# Mutating a minibinder against ribonuclease H

The target is ribonuclease H from *Actinotignum urinale*.

Target sequence: MAQKDDTPFGFQPTLDIFSQDTPQVPQSSQHDIFSTTAAASTPQNFSQYEQNTQPAHAHASPINATTGQLAHSIGGAFTGYDIVVATDGACKGNPGPGGWAWVNQLTGEYASGGSKYTTNNIMELTALINALETLDKRGRMLIRADSQYVINIVTKWARGWKAKGWKTASKKPVANKELVERLMAAYDARTGVTEFEWVRGHSGDAGNEFVDKQAVRESNKF

Starting minibinder sequence: MTNREKVAALIEEAMRRIKAGERTVSPEDIAEFDEIMEEFYQSDTLTDAELQRLIRALLRLLARLQ

Co-folded model of the target and the binder:
């Protein structure tokens, strides 16, 4: 029980939800990351994404004024991490209007954005891509998300997909290939240890509730 | 309950049983579960027939995960 997958907020700083054969710590995926661009927010590689979204930095400014208050309200004891980021995506209809968000629970820094026509999976990917491309690449990071899709992509599926020509186990083309490639490049660009914790959505986890609220707010702008 | 909701609920139960029986669950069952997860989560557009096939596969898997 101790650090399995049930403590939403506190202390499962690593791991791990998923199925058991996974995502413990895919060492290889954590250590060979470097990337790319230092763009302040979204680089313009998001061609299909760009047509429907705004840059994440459009909303980052207010964070600095309230960073300490936000970190206090959503932070917890995350011993041993330099960055603890919660991510979430939301979509009204699927496809339909959507939003994404992330927050560094230790500092209160956050970003969000949205798209008039997107999917939940695209918004989940976009949140993590933006977080990884924006936040310091050196610190030990815990990523907290309620998306089995995003967590399994990074910890398990993407490398196999690449090795097999971007086909699923059933030989269908992998969805969102370009975003998955960008996610893996951003993940691989990190030099700090990077770990995942699955949190159950809508279950009282303060970081998850914050980003869910921001993602829903963004989706409602459309 | 929609079929998509049924698949999600069965996945959660399978994860719970795999976690509880971690040392006794076969590698083949874990691999099958991982393929079901991949098919369900990586696609936003599964048909009802595909969802029903996943439900049947999950029910068979759950029977083995007791």

Every structure and every effect on binding described here comes from computation, and none has been measured in an experiment.

## The first helix and the loop at position 44

The first candidate carries Ile18Val + Asp44Ala. Ile18, in the binder's first helix, has no consistent contact with the target. Asp44, in the loop after its second helix, hydrogen bonds to the target's Asn94, Thr119 and Asn121 and rests against Asn121.

Predicted binding is far weaker, and the binder can no longer be placed reliably on the target. Alanine cannot make the side-chain hydrogen bonds of aspartate, which is the likelier cause, although the pair does not separate the two effects. The starting design remains the parent sequence, the best so far and the one on which each new candidate is built.

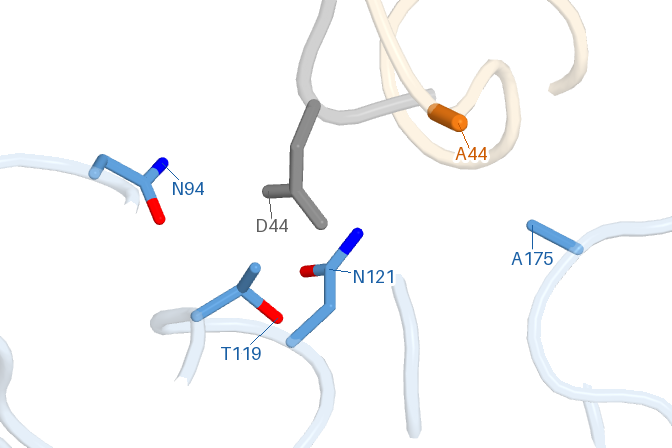
Asp44Ala, laid onto the parent's pose near target Asn94, Thr119 and Asn121, with the old side chain in gray, the new one in orange and target residues in blue. In every panel, a dashed line is a polar contact in that particular model; the discussion ignores those that don't recur across predictions.

Ile18Asn returns to the same first-helix position alone, exchanging a hydrocarbon side chain without a regular target partner for an amide. Predicted affinity is about the same. Asn18 only grazes the target's Ile17, and in a shifted pose the binder's Met37 picks up a contact with target Thr14. Position 18 apparently contributes little in this background, and the mutation is not kept.

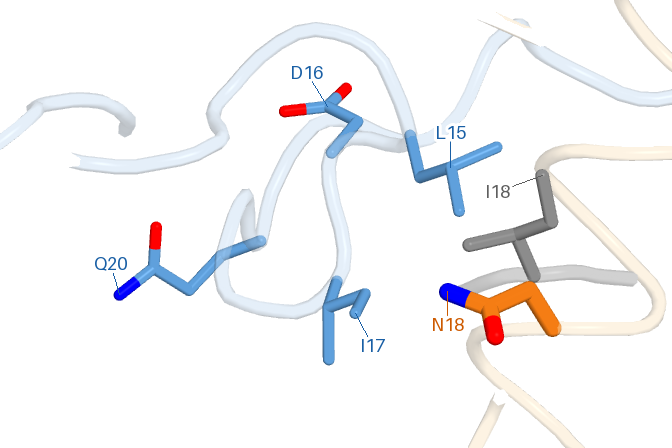
Ile18Asn beside target Leu15, Asp16, Ile17 and Gln20.

## Positions 33 and 12

Phe33Leu replaces an aromatic ring in the binder's second helix that makes no lasting contact with the target. The mutation leaves predicted binding essentially unchanged. The pose moves somewhat, but Leu33 finds no partner either, so there is probably little to gain or lose. The parent keeps its phenylalanine.

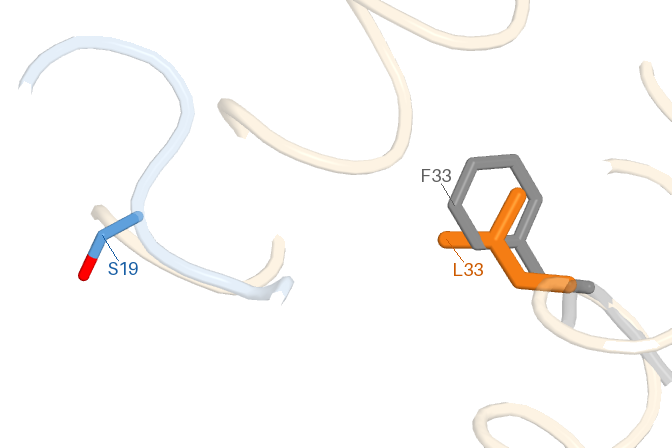
Phe33Leu with target Ser19.

The next candidate, Glu12Asp + Phe33Asn, makes position 33 polar and shortens Glu12, which forms a salt bridge from the first helix to the target's Arg200. Predicted affinity again holds roughly level. The pose shifts, and neither new residue touches the target consistently. Since the salt bridge disappears at no evident cost, it seems to be a minor part of the interface, as solvent-exposed ion pairs often are. Neither mutation is carried forward.

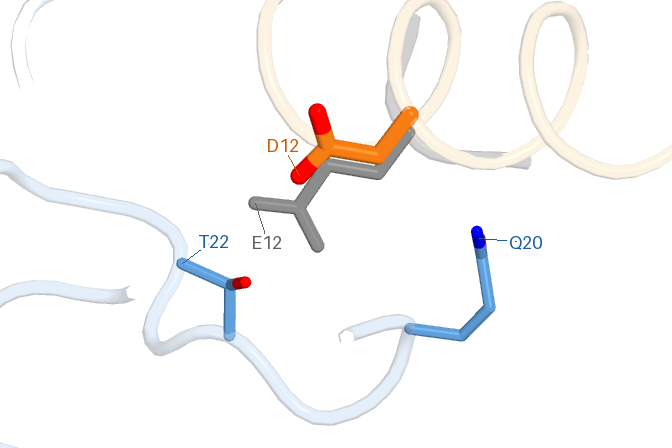
Glu12Asp near target Gln20 and Thr22, with the old binder laid onto the new pose.

## The second helix and the target's tryptophans

Met37Gln + Glu38Ser alters two neighbours in the binder's second helix. Met37 lies against the target's Gln148 and Trp157. Glu38 lies along Trp157, Trp161 and Thr168, and hydrogen bonds to Trp161 and the backbone of Ala169.

Predicted affinity falls sharply, and no dependable complex emerges. Glutamine puts a polar group where methionine offered a nonpolar surface to Trp157, while serine is probably too short to reach the partners of Glu38. Either change could be responsible, and both are discarded.

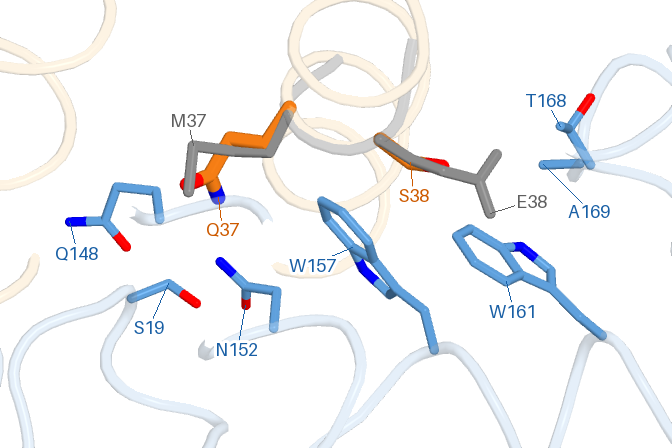
Met37Gln + Glu38Ser laid onto the parent's pose, among target Gln148, Trp157, Trp161, Thr168 and Ala169.

Glu38Ala tests one of these positions alone, cutting the side chain that spans both tryptophans back to a methyl group. Predicted binding is weaker. In a shifted pose, Ala38 still touches Trp157 but loses Trp161, Thr168 and the hydrogen bonds. Glutamate thus appears to do two jobs: its methylene groups provide packing, and its carboxylate accepts hydrogen bonds from the indole NH of Trp161 and the backbone of Ala169. Glu38 stays.

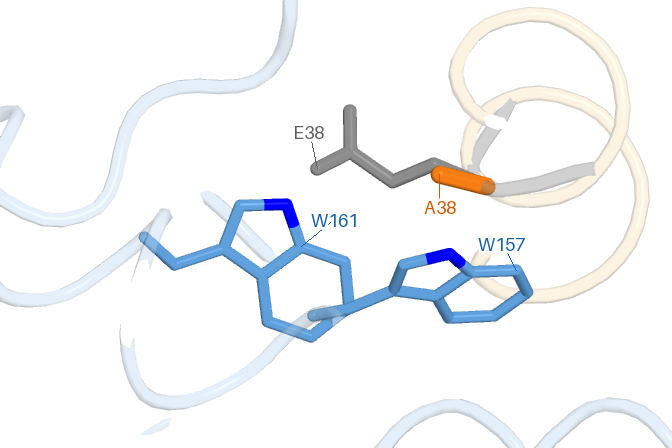
Glu38Ala against target Trp157 and Trp161, with the old binder laid onto the new pose.

## The third helix and the target's Lys172

Glu50Arg reverses a charge in the binder's third helix, where Glu50 forms a salt bridge with Lys172 in a target loop. With this reversal, predicted affinity decreases. The pose adjusts, and Arg50 settles on no target residue. An attraction to the lysine has probably become a repulsion, so the parent retains glutamate.

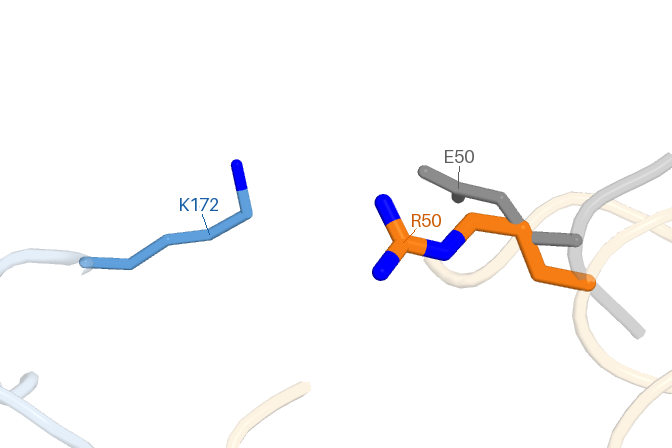
Glu50Arg with target Lys172.

## Positions 15, 38 and 44

Met15Leu + Glu38Tyr changes the first-helix methionine that contacts the target's Gln148, together with the glutamate that binds Trp161 and the Ala169 backbone. Predicted binding is much weaker, and the binder adopts a different pose.

Leu15 merely brushes target Lys156. Tyr38 still covers Trp157, Trp161 and Thr168, but hydrogen bonds to the backbone of Ala175 instead of glutamate's partners. This suggests that covering the tryptophans is not enough, though the loss of the Met15 contact may share the blame. The parent is unchanged.

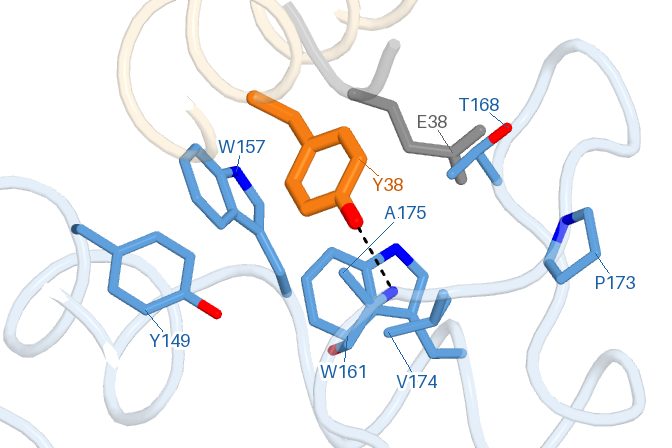
Glu38Tyr among target Trp157, Trp161, Thr168 and Ala175.

Asp44Glu adds a methylene group to the loop residue that hydrogen bonds to the target's Asn94, Thr119 and Asn121. Predicted affinity rises, and this candidate becomes the parent sequence.

Glu44 keeps the hydrogen bonds to Asn94 and Asn121, now packs against Thr119 instead of bonding to it, and also reaches the backbone of Asn121. That residue lies in a target helix, and a backbone NH near the start of a helix is a good partner for a carboxylate. The extra reach plausibly explains the gain, which comes even though the binder's Asp34 stops packing against target Lys156 as the pose shifts.

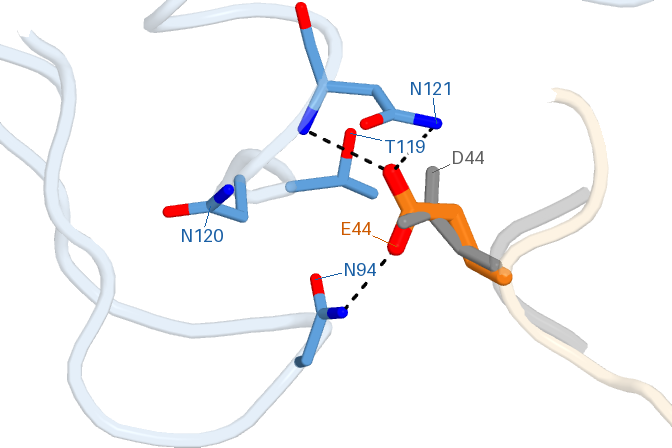
Asp44Glu beside target Asn94, Thr119, Asn120 and Asn121.

On this new parent, Glu38Arg places a long, positive side chain where glutamate contacts Trp157, Trp161, Thr168 and Ala169. Predicted affinity decreases steeply, leaving no credible bound arrangement. Arginine can lie against aromatic rings, but it is bulkier and donates hydrogen bonds at a site that seems to need an acceptor. The mutation is rejected.

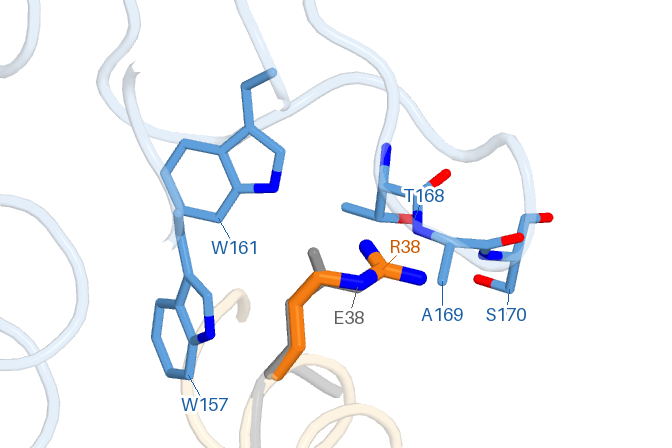
Glu38Arg laid onto the parent's pose, near target Trp157, Trp161, Thr168 and Ala169.

## The end of the second helix and the adjoining loop

Tyr41Phe + Gln42Asp modifies the end of the binder's second helix. Tyr41 sits against the target's Gln148, Tyr149 and Trp157, and its backbone hydrogen bonds to Asn121. Gln42 touches Tyr149, Trp161 and Thr168 and bonds to the backbone of Ala175.

For this pair, predicted binding is weaker. In the shifted pose, Phe41 reproduces the tyrosine's contacts. Asp42 keeps Trp161 and the backbone bond and rests on Ala175, but no longer reaches Tyr149 or Thr168. The shorter, charged residue at 42 is therefore the more likely cause. Neither mutation is retained.

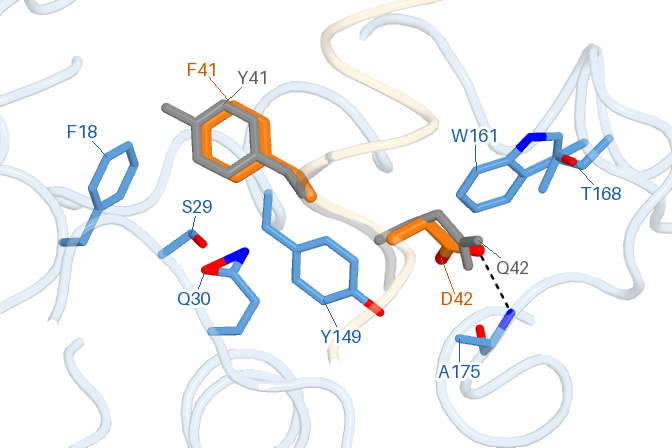
Tyr41Phe + Gln42Asp near target Tyr149, Trp161, Thr168 and Ala175, with the old binder laid onto the new pose.

In Met37Tyr + Glu44Gln, the binder's methionine against target Trp157 becomes aromatic, and the carboxylate bonded to Asn94 and Asn121 becomes a neutral amide. Predicted affinity falls a long way, and the modelled complex is too uncertain to assign contacts. Tyrosine may crowd Trp157, and glutamine, though as long as glutamate, is a weaker hydrogen bond acceptor. The two explanations cannot be told apart, and the parent stands.

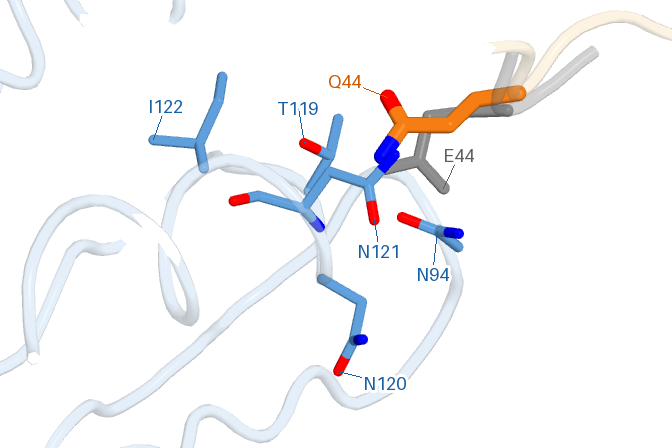
Glu44Gln laid onto the parent's pose, beside target Asn94, Thr119 and Asn121.

Glu12Ile + Glu44Val replaces two binder acids with branched hydrocarbons: one pairs with the target's Arg200, the other with Asn94 and Asn121. Predicted binding is far weaker, with no trustworthy placement of the binder. The Arg200 salt bridge was lost earlier without apparent penalty, so suspicion falls mainly on valine, which offers the asparagines no side-chain hydrogen bond. Both glutamates are kept.

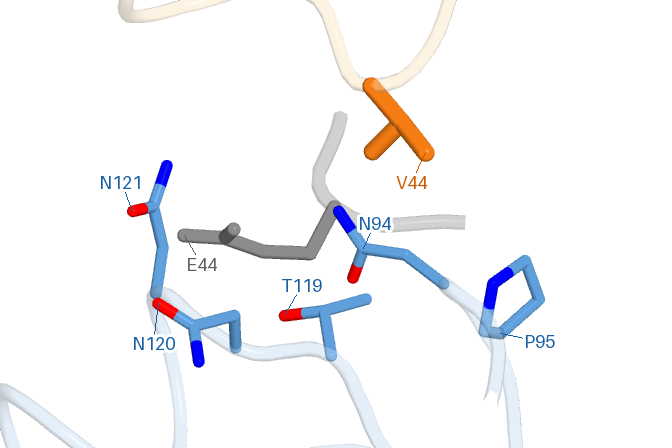
Glu44Val near target Asn94, Pro95, Thr119 and Asn121.

Glu38Met + Glu44Asp removes the carboxylate facing the target's Trp161 and Ala169 and shortens the one facing Asn94 and Asn121. The result is a large decrease in predicted affinity, again without a well-defined complex. Asp44 supported a defined interface in the starting design, so its return probably accounts for only part of the loss. Methionine resembles glutamate in length but is a poor acceptor, which fits the other results at position 38. This candidate is set aside.

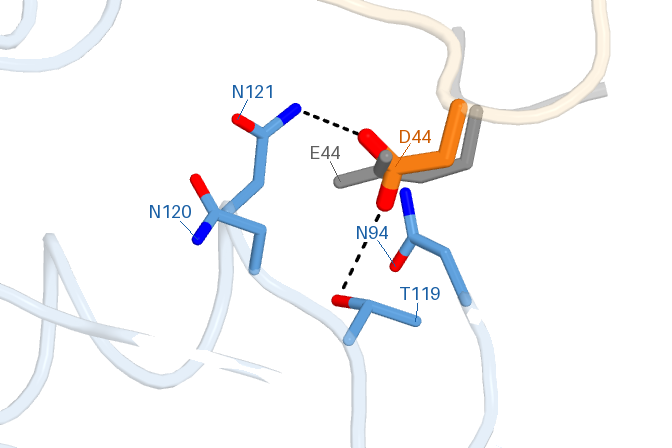
Glu44Asp beside target Asn94, Thr119, Asn120 and Asn121.

## Positions 19 and 43

Lys19Glu + Ser43Asp introduces acids into the binder's first helix and the loop after its second helix. Neither original residue has a persistent contact with the target. Predicted binding is stronger, and the pair is carried into the parent sequence.

The pose shifts, with Glu19 lying against Phe9 near the target's N-terminus and Asp43 forming a salt bridge to Lys172. A further acid near that lysine agrees with the earlier preference for glutamate over arginine at binder position 50. Both new contacts could help, however, and neither mutation is tested alone.

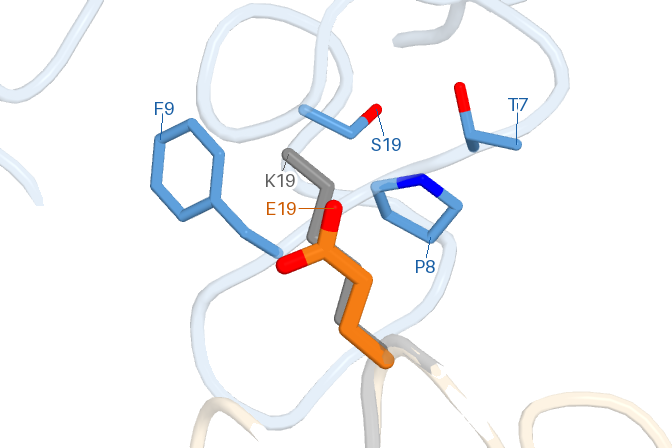
Lys19Glu near target Thr7, Pro8 and Phe9, with the old binder laid onto the new pose.

## The second helix at positions 33, 41 and 42

Phe33Gln + Gln42Lys comes next. In the current parent, the binder's Phe33 rests on the target's Phe11, while Gln42 contacts Tyr149, Trp161 and Thr168 and bonds to the Ala175 backbone. Predicted affinity falls markedly, and the binder docks differently.

Gln33 makes no regular contact. Lys42 touches Trp161, Thr168 and Val174 but loses Tyr149, and its bond to Ala175 now runs from backbone to backbone. Lysine also brings positive charge toward the loop bearing Lys172. Position 33 tolerated substitution before, but it then had no partner, so both mutations may matter here. Neither is adopted.

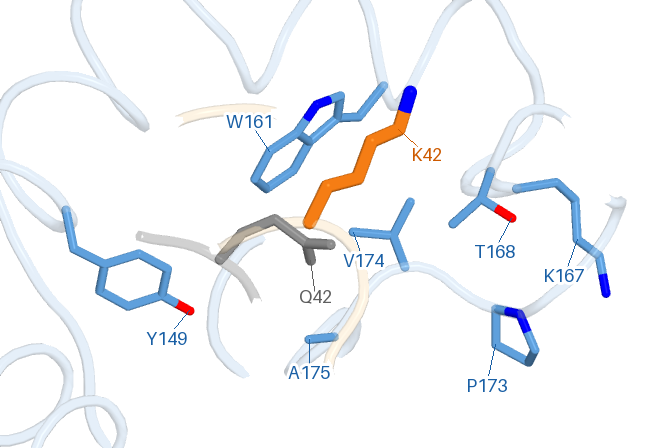
Gln42Lys among target Tyr149, Trp161, Thr168, Val174 and Ala175.

Tyr41Phe, now on its own, removes the hydroxyl from the binder's ring that meets target Gln148, Tyr149 and Trp157. There is no appreciable change in predicted affinity. Despite a shift in pose, Phe41 preserves those contacts and the backbone hydrogen bond to Asn121. The hydroxyl seems dispensable, which supports Gln42Asp as the source of the loss in the earlier pair, though the parent then differed. Tyr41 remains.

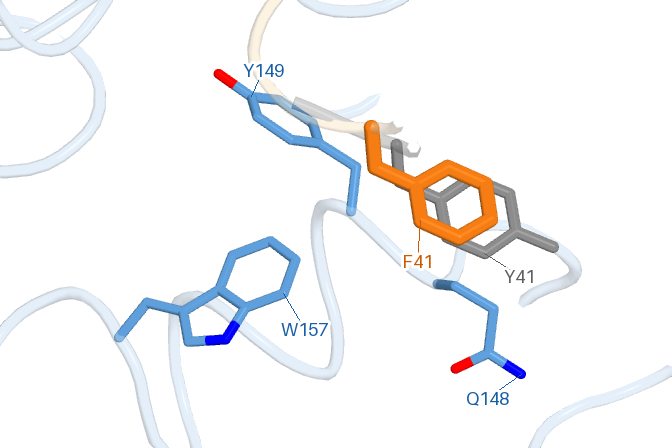
Tyr41Phe against target Gln148, Tyr149 and Trp157.

## The complete interface

The best design overall is the starting sequence with Lys19Glu + Ser43Asp + Asp44Glu. Its predicted binding is far stronger than that of the start, and its interface is modelled with confidence.

Final sequence: MTNREKVAALIEEAMRRIEAGERTVSPEDIAEFDEIMEEFYQDETLTDAELQRLIRALLRLLARLQ

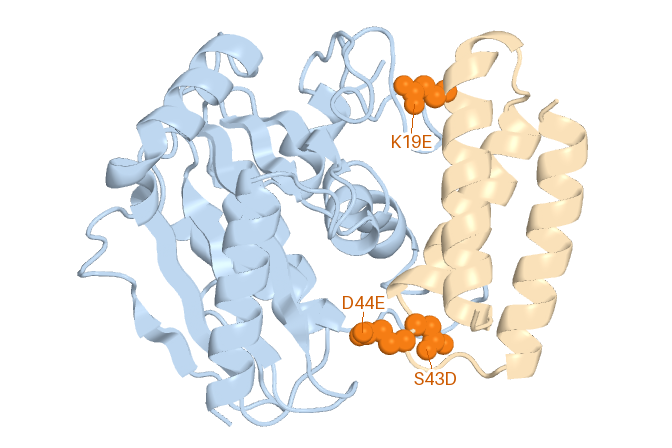
The final complex, with the target in pale blue, the binder in pale orange and the side chains that differ from the start as orange spheres.

The predictions favor a binder anchored by two glutamates. Glu38 lies across the target's Trp157 and Trp161 and hydrogen bonds to Trp161 and the Ala169 backbone. Glu44 bonds to Asn94, Asn121 and, in the final model, Thr119, and it outperforms aspartate. Every candidate lacking an acid at either position has weaker predicted binding, although only Glu38Ala and Glu38Arg show this in isolation.

Around these anchors, the models favor an aromatic ring at binder position 41, either tyrosine or phenylalanine, and a neutral glutamine at 42. The binder's Met15 and Met37 both contact target Gln148 and are best left in place, though they were changed only in pairs. Its Ile18, Ile30, Phe33 and Met37 gather around target Phe11 in the final model, with Glu19 on Phe9, but the value of that patch is less certain.

Acids at binder positions 43 and 50 suit the target's Lys172, whereas the salt bridge from Glu12 to Arg200 appears optional. The predictions argue against positive charge at 38 or 50, against removing the carboxylate at 38 or 44, and, more tentatively, against a charged residue at 42.